Biochemist: The site on this DUF7344 domain-containing protein mixes greasy side chains with arginines and a lysine. How does a helical minibinder cover the one kind while accommodating the other?

The target is: MTQPTQDGTRPYLGKEHLTESEYHGVLAAERRRITLRILAELTETVELNDLATIVSKREDKGVDPEHIALTLHHTHLPKMSDIGVINYDPDTTRVELHP

The 72-residue starting binder is: NDDDDDAIEILELLIIIFQEIMEEKGPSKKFLKQIRKASKTARNAIKNRKRDRELRREIIRKFLRMIKKIKN

Here is the predicted structure of the unmutated complex.
């Protein structure tokens, strides 16, 4: 099992190193923040793959939009929908801020 | 207590997003007052994280209404 944070692109948050678990948690929260920010800028619903493309560009870390779409579909969007901040239809893959 | 933690995270993210928008767009004095009030309410709800699910959802709705006003 490869430790991708050791491939020379490891993130440091200033004065301290994160455990692998903490680092993944920070990345997940950052993706949710960026996703919410993008949805706040849009005026209409957006399709999952289009959203993932925008998120990929906004994160600017070279992560493939297809990978981002999988994490949005399986983890982030369902969580955010359950909380009531967005509407996400997993069948149509349409996303919007909750009306 | 994962649902409470998730809701608190979203409130924190909404506060951060509004701070970013204020820094980028230079919002009006009226809008700044609304953001400060909503942020104070959200921070109080975060402090009382396990007591009032309906309060947290109402605060989220308030942030969403403010976001929709920015789009004008």
């Amino acid at each position: 099992m490869t430790q991708p944070t050791q491939d020379g692109t490891r993130p440091y948050l200033g004065k301290e190193h994160l455990t692998e678990s903490e680092y993944h948690g920070v990345l997940a929260a950052e993706r949710r923040r960026i996703t919410l920010r993008i949805l706040a800028e849009l005026t209409e619903t957006v399709e999952l793959n289009d959203l993932a493309t925008i998120v990929s560009k906004r994160e600017d870390k070279g992560v493939d939009p297809e990978h981002i779409a999988l994490t949005l579909h399986h983890t982030h969007l369902p969580k955010m929908s359950d909380i009531g901040v967005i509407n996400y239809d997993p069948d149509t893959t349409r996303v919007e801020l909750h009306p | 207590n994962d649902d409470d933690d998730d809701a608190i995270e979203i409130l924190e993210l909404l506060i951060i997003i509004f701070q970013e928008i204020m820094e980028e767009k230079g919002p009006s004095k009226k809008f700044l007052k609304q953001i400060r009030k909503a942020s104070k309410t959200a921070r109080n709800a975060i402090k009382n994280r396990k007591r009032d699910r309906e309060l947290r959802r109402e605060i989220i709705r308030k942030f969403l209404r403010m976001i929709k006003k920015i789009k004008n």

Structural biologist: Mainly with its first and third helices. Every structure and outcome here is computed, not measured.

Biochemist: Step one is R57Q, in binder helix 3, where arginine hydrogen-bonds to the backbone of target D82. Might the variant be expected to bind more poorly?

Structural biologist: No, it should bind better, and it becomes the parent sequence. Q57 just brushes target I83, so the contacts don't explain the gain.

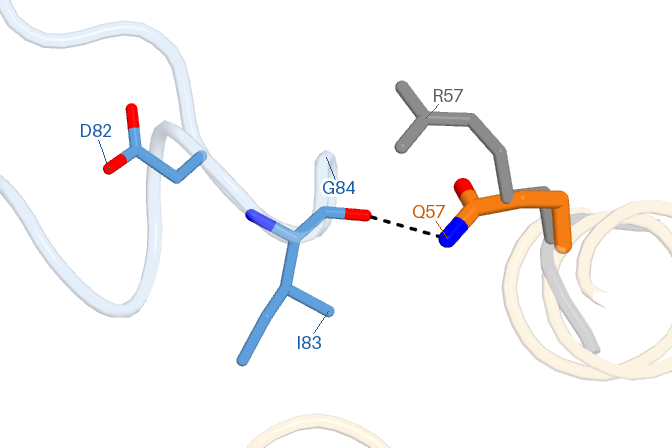
R57Q near target D82, I83 and G84, with the old side chain gray, the new one orange and target residues blue. These views use one predicted model apiece and draw its polar contacts as dashes; the text counts only contacts that most of the models share.

Biochemist: I67V shortens a helix 3 residue resting on target A40 and L97. Is predicted binding less or more avid than the parent sequence's?

Structural biologist: Much less avid. No reliable pose emerges; perhaps valine cannot span that hydrophobic patch.

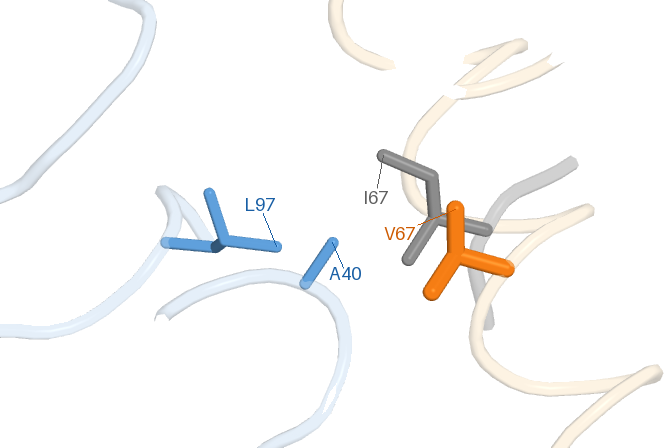
I67V with target A40 and L97.

Biochemist: In helix 1, A7 grazes target I83. Is A7L expected to increase affinity?

Structural biologist: No, a large decrease is expected. Leucine still only grazes I83, while binder I67 leaves target L97 and binder K71 loses a hydrogen bond to the target backbone. The bulk may shift the binder.

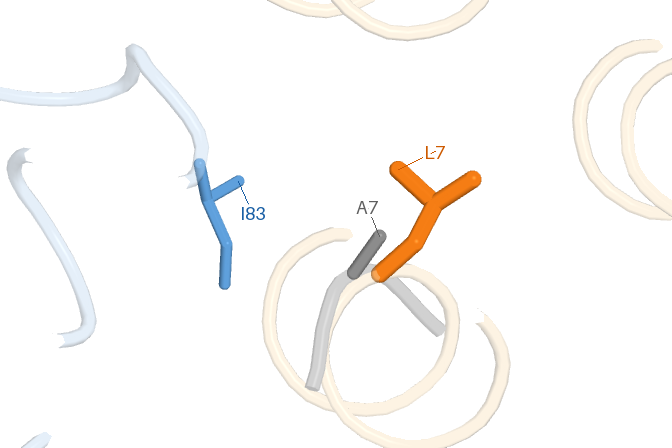
A7L beside target I83.

Biochemist: Assess whether Q57W, replacing the glutamine that brushes target I83, damages binding.

Structural biologist: Predicted binding suffers badly, with no dependable pose. The rigid indole may not fit where flexible arginine and glutamine do.

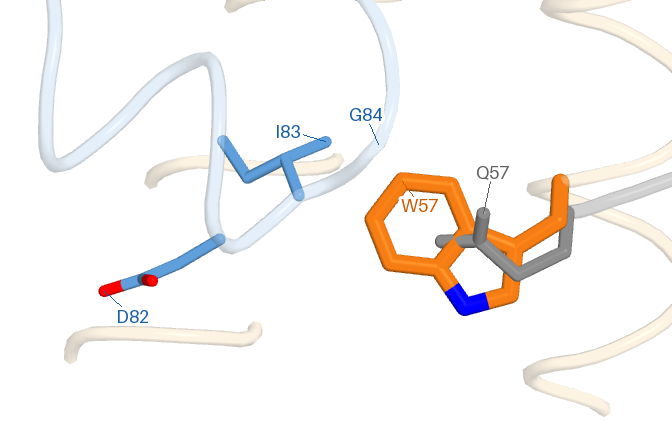
Q57W near target D82, I83 and G84.

Biochemist: D3R in helix 1 comes with N72Q at the binder's tail. Neither original residue touches the target steadily. What consequence does the pair have?

Structural biologist: Modelled binding becomes stronger, and both changes are kept. R3 forms a salt bridge and a backbone hydrogen bond with target D82, while Q72 makes no lasting contact. Replacing an acid with a base near D82 plausibly helps, though neither change is tested alone.

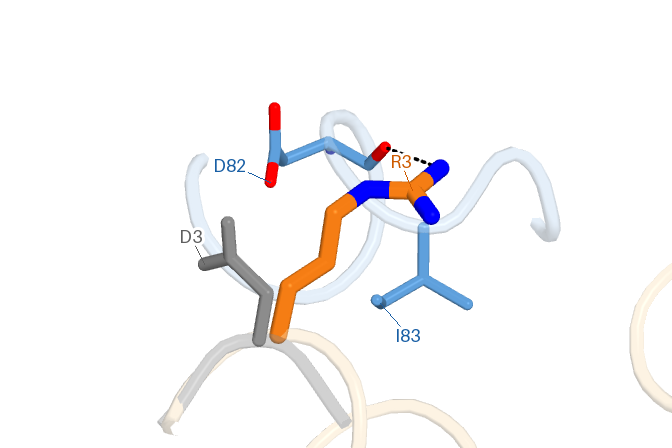
D3R with target D82 and I83.

Biochemist: D6, in helix 1, lies against target K79 and I83 and salt-bridges K79. Might D6H be expected to bind more poorly?

Structural biologist: Yes, far poorer binding is expected. Histidine touches both residues but, being mostly neutral, loses the salt bridge, which is the likely cost.

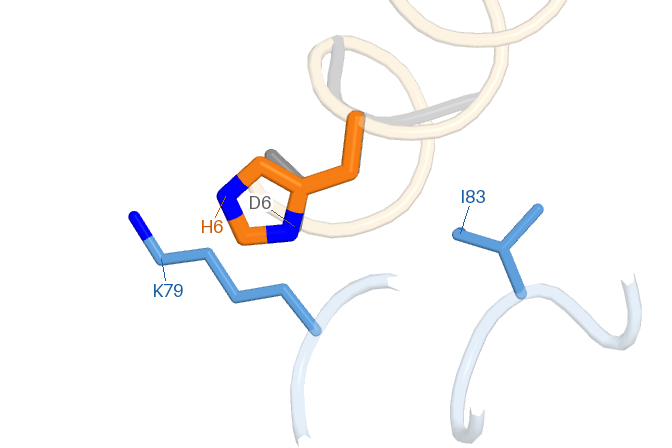
D6H with target K79 and I83.

Biochemist: Farther along that helix, E24 salt-bridges target R37. Does E24Q bind less or more avidly?

Structural biologist: Much less avidly, by prediction. Glutamine has nearly the same shape and still hydrogen-bonds to R37, which suggests that the charge itself matters.

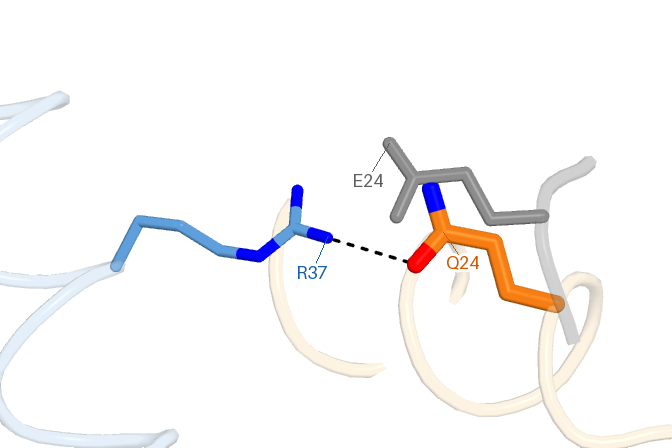
E24Q facing target R37.

Biochemist: D6N alters the partner of target K79, and I10L alters a helix 1 residue nestled against target M80, I83 and V85. Are they together expected to increase affinity?

Structural biologist: No, a decrease is expected. Leucine keeps those neighbours, but asparagine loses the salt bridge, and helix 3 sheds some hydrophobic contacts. The lost charge fits the D6H result, although leucine's shape could contribute.

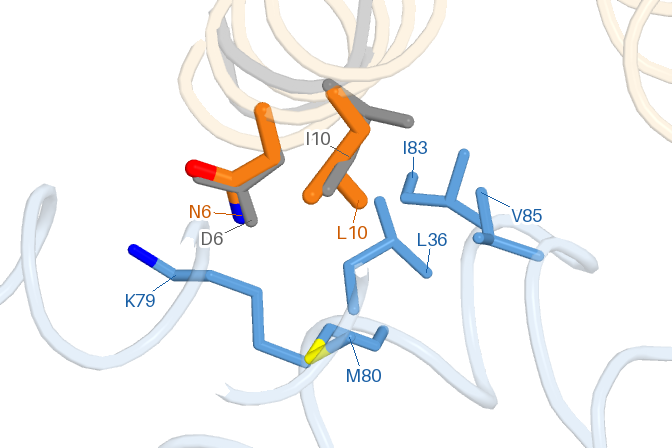
D6N and I10L among target L36, K79, M80, I83 and V85.

Biochemist: I60, in helix 3, leans on target V85. Assess whether I60M damages binding.

Structural biologist: It doesn't; predicted binding improves, and M60 joins the parent sequence. It covers target G84 as well as V85, and binder K71 gains contact with target T43, though some helix 1 contacts lapse. A longer, flexible chain probably follows this loop better, since glycine has no side chain in the way.

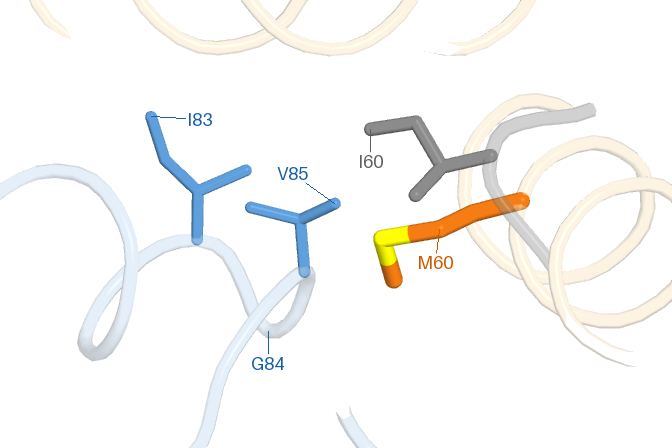
I60M with target I83, G84 and V85.

Biochemist: What consequence does I10T have together with K25R? I10 sits against target M80, I83 and V85; K25, also in helix 1, has no regular partner.

Structural biologist: Computed binding becomes much weaker. Threonine keeps I83 and V85 but loses M80, and R25 finds no partner. I suspect the smaller, more polar residue at 10, but this pair cannot establish that.

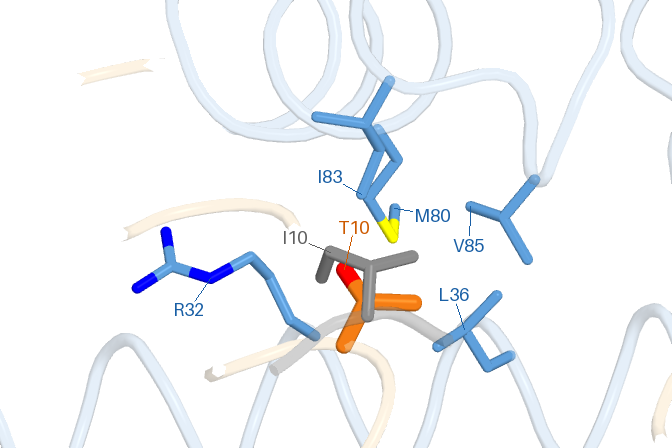
I10T among target R32, L36, M80, I83 and V85.

Biochemist: K71, in helix 3, hydrogen-bonds to the backbone of target L42 and touches T43. Might K71M be expected to bind more poorly?

Structural biologist: Yes, far more poorly in the prediction. Methionine settles against target A40 and E41 instead. It has no amino group to offer a backbone carbonyl, and the new packing apparently cannot compensate.

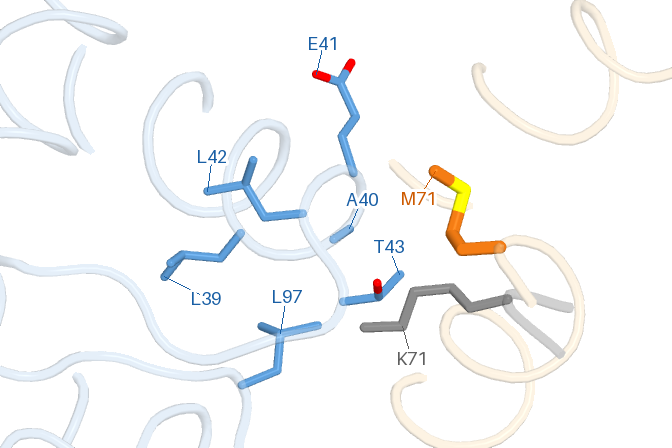
K71M with target L39, A40, E41, L42, T43 and L97.

Biochemist: L64, in the same helix, meets target L97. Is L64V a less or more avid binder?

Structural biologist: Far less avid, as modelled. Valine still touches L97, but binder M60 slips off target G84 and binder I10 off target I83. The shorter, branched side chain may reseat both helices.

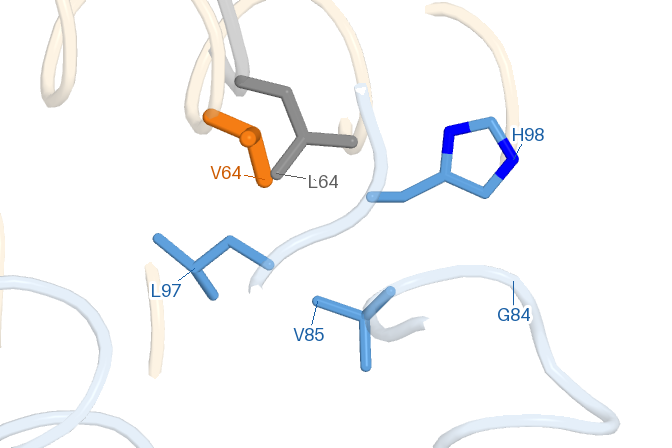
L64V with target G84, V85, L97 and H98.

Biochemist: I10S and K71L alter both the contact with target M80, I83 and V85 and the one with L42 and T43. Is an increase in affinity expected?

Structural biologist: No, a steep decrease is expected. Serine hardly reaches I83 and V85, while leucine rests on target A40 without the backbone hydrogen bond. Binder I67 also loses A40. Either change could be responsible.

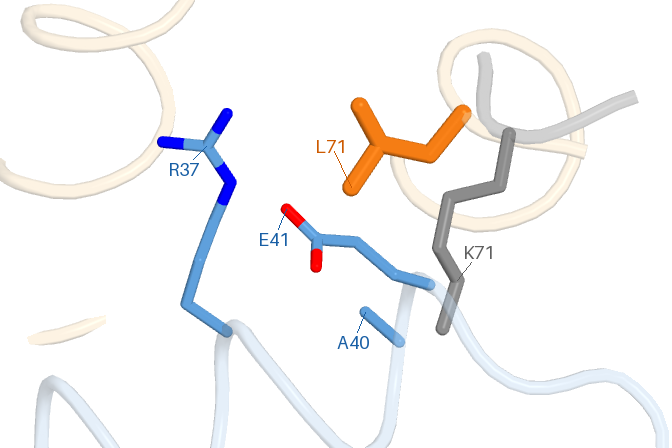
K71L near target R37, A40 and E41, with the old binder overlaid on the new pose.

Biochemist: Assess whether I10T alone damages binding, again replacing the isoleucine against target M80, I83 and V85.

Structural biologist: It does; predicted binding suffers greatly, even without K25R. M80 is again the lost contact. Threonine is branched like isoleucine, but presumably too short and polar for this greasy cluster.

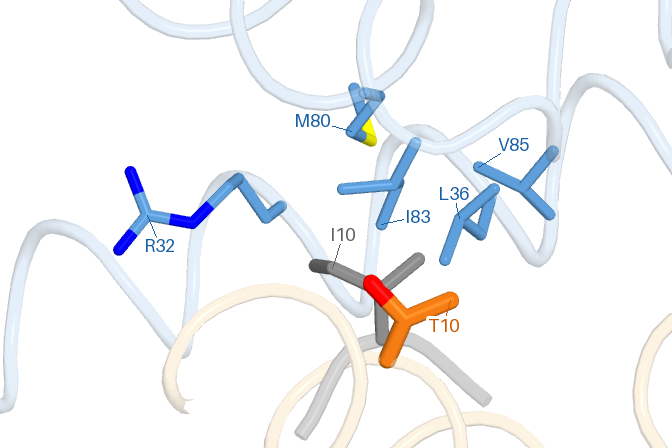
I10T alone, with target R32, L36, M80, I83 and V85.

Biochemist: What consequence does I67A have, given the isoleucine's contacts with target A40 and L97?

Structural biologist: Predicted binding becomes much weaker. Alanine loses A40 and scarcely reaches L97. Together with the valine result, that suggests this position needs isoleucine's reach.

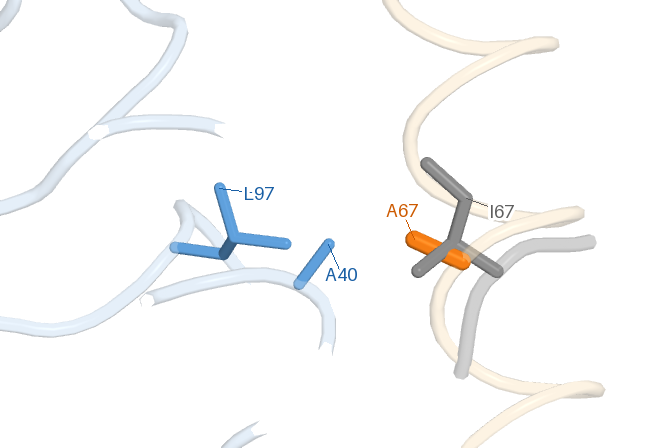
I67A with target A40 and L97.

Biochemist: L13S replaces a helix 1 leucine lying along target R32 and R33, and R51A a binder loop residue with no stable target contact. Might this variant be expected to bind more poorly?

Structural biologist: Yes, poorer binding is expected. Serine retains only R33, and A51 stays unengaged. Arginine's hydrocarbon stem offers a surface that leucine probably covers better, though R51A may share the blame.

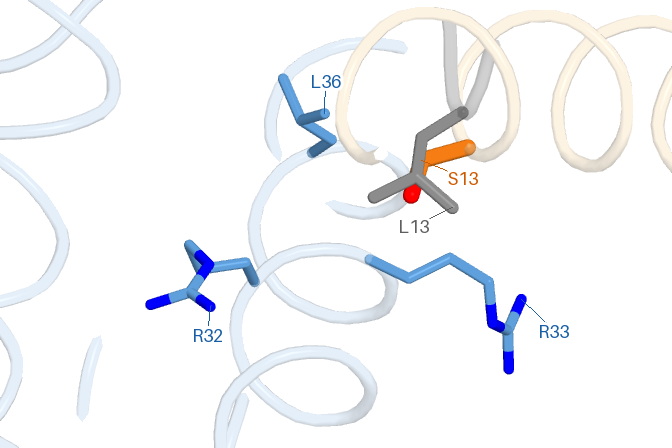
L13S with target R32, R33 and L36.

Biochemist: R56L, at a helix 3 position without steady target contact, comes with L64V, at the leucine touching target L97. Is binding less or more avid?

Structural biologist: Much less avid, according to the prediction. L56 gains no partner, V64 still touches L97, and binder M60 again loses target G84. L64V alone already incurs a large loss, and R56L does not rescue it.

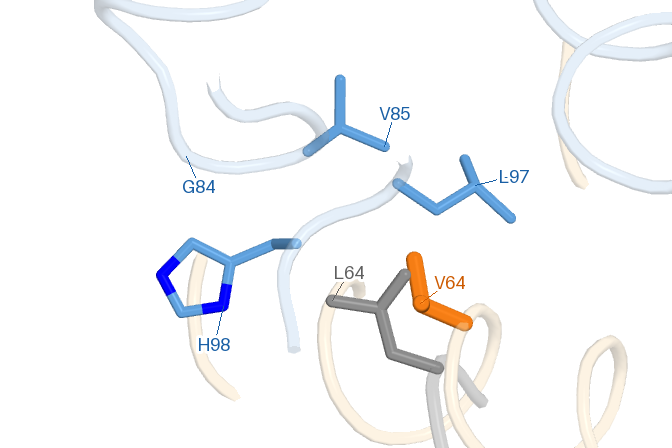
L64V with target G84, V85, L97 and H98.

Biochemist: Which design comes out best overall?

Structural biologist: The one carrying D3R, R57Q, I60M and N72Q. It is predicted to bind far better than the starting binder, with a confidently modelled interface, in which Q57 hydrogen-bonds to the backbone of target I83.

Its sequence is: NDRDDDAIEILELLIIIFQEIMEEKGPSKKFLKQIRKASKTARNAIKNRKRDRELRQEIMRKFLRMIKKIKQ

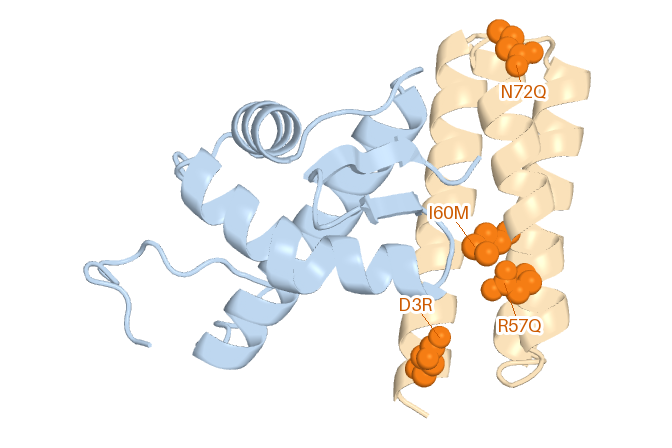
The final complex, with the target pale blue, the binder pale orange and side chains that differ from the start as orange spheres.

Biochemist: So what does this target want from a binder?

Structural biologist: The predictions favor substantial aliphatic side chains on its hydrophobic patches: binder I10 against target M80, I83 and V85, M60 over G84 and V85, L64 on L97, and I67 between A40 and L97. Leucine at 13 probably helps cover the stems of target R32 and R33. Binder L14 and I17 cover target L36, but are untested.

Around that core, they favor acids facing the target's bases, with D6 at K79 and E24 at R37, and a hydrogen-bond donor, K71, for the L42 backbone. Glutamine is preferred at 57, and arginine at 3 may help near target D82. The predictions argue against shrinking the core residues, neutralizing those acids, making 71 hydrophobic, or adding bulk such as leucine at 7 or tryptophan at 57.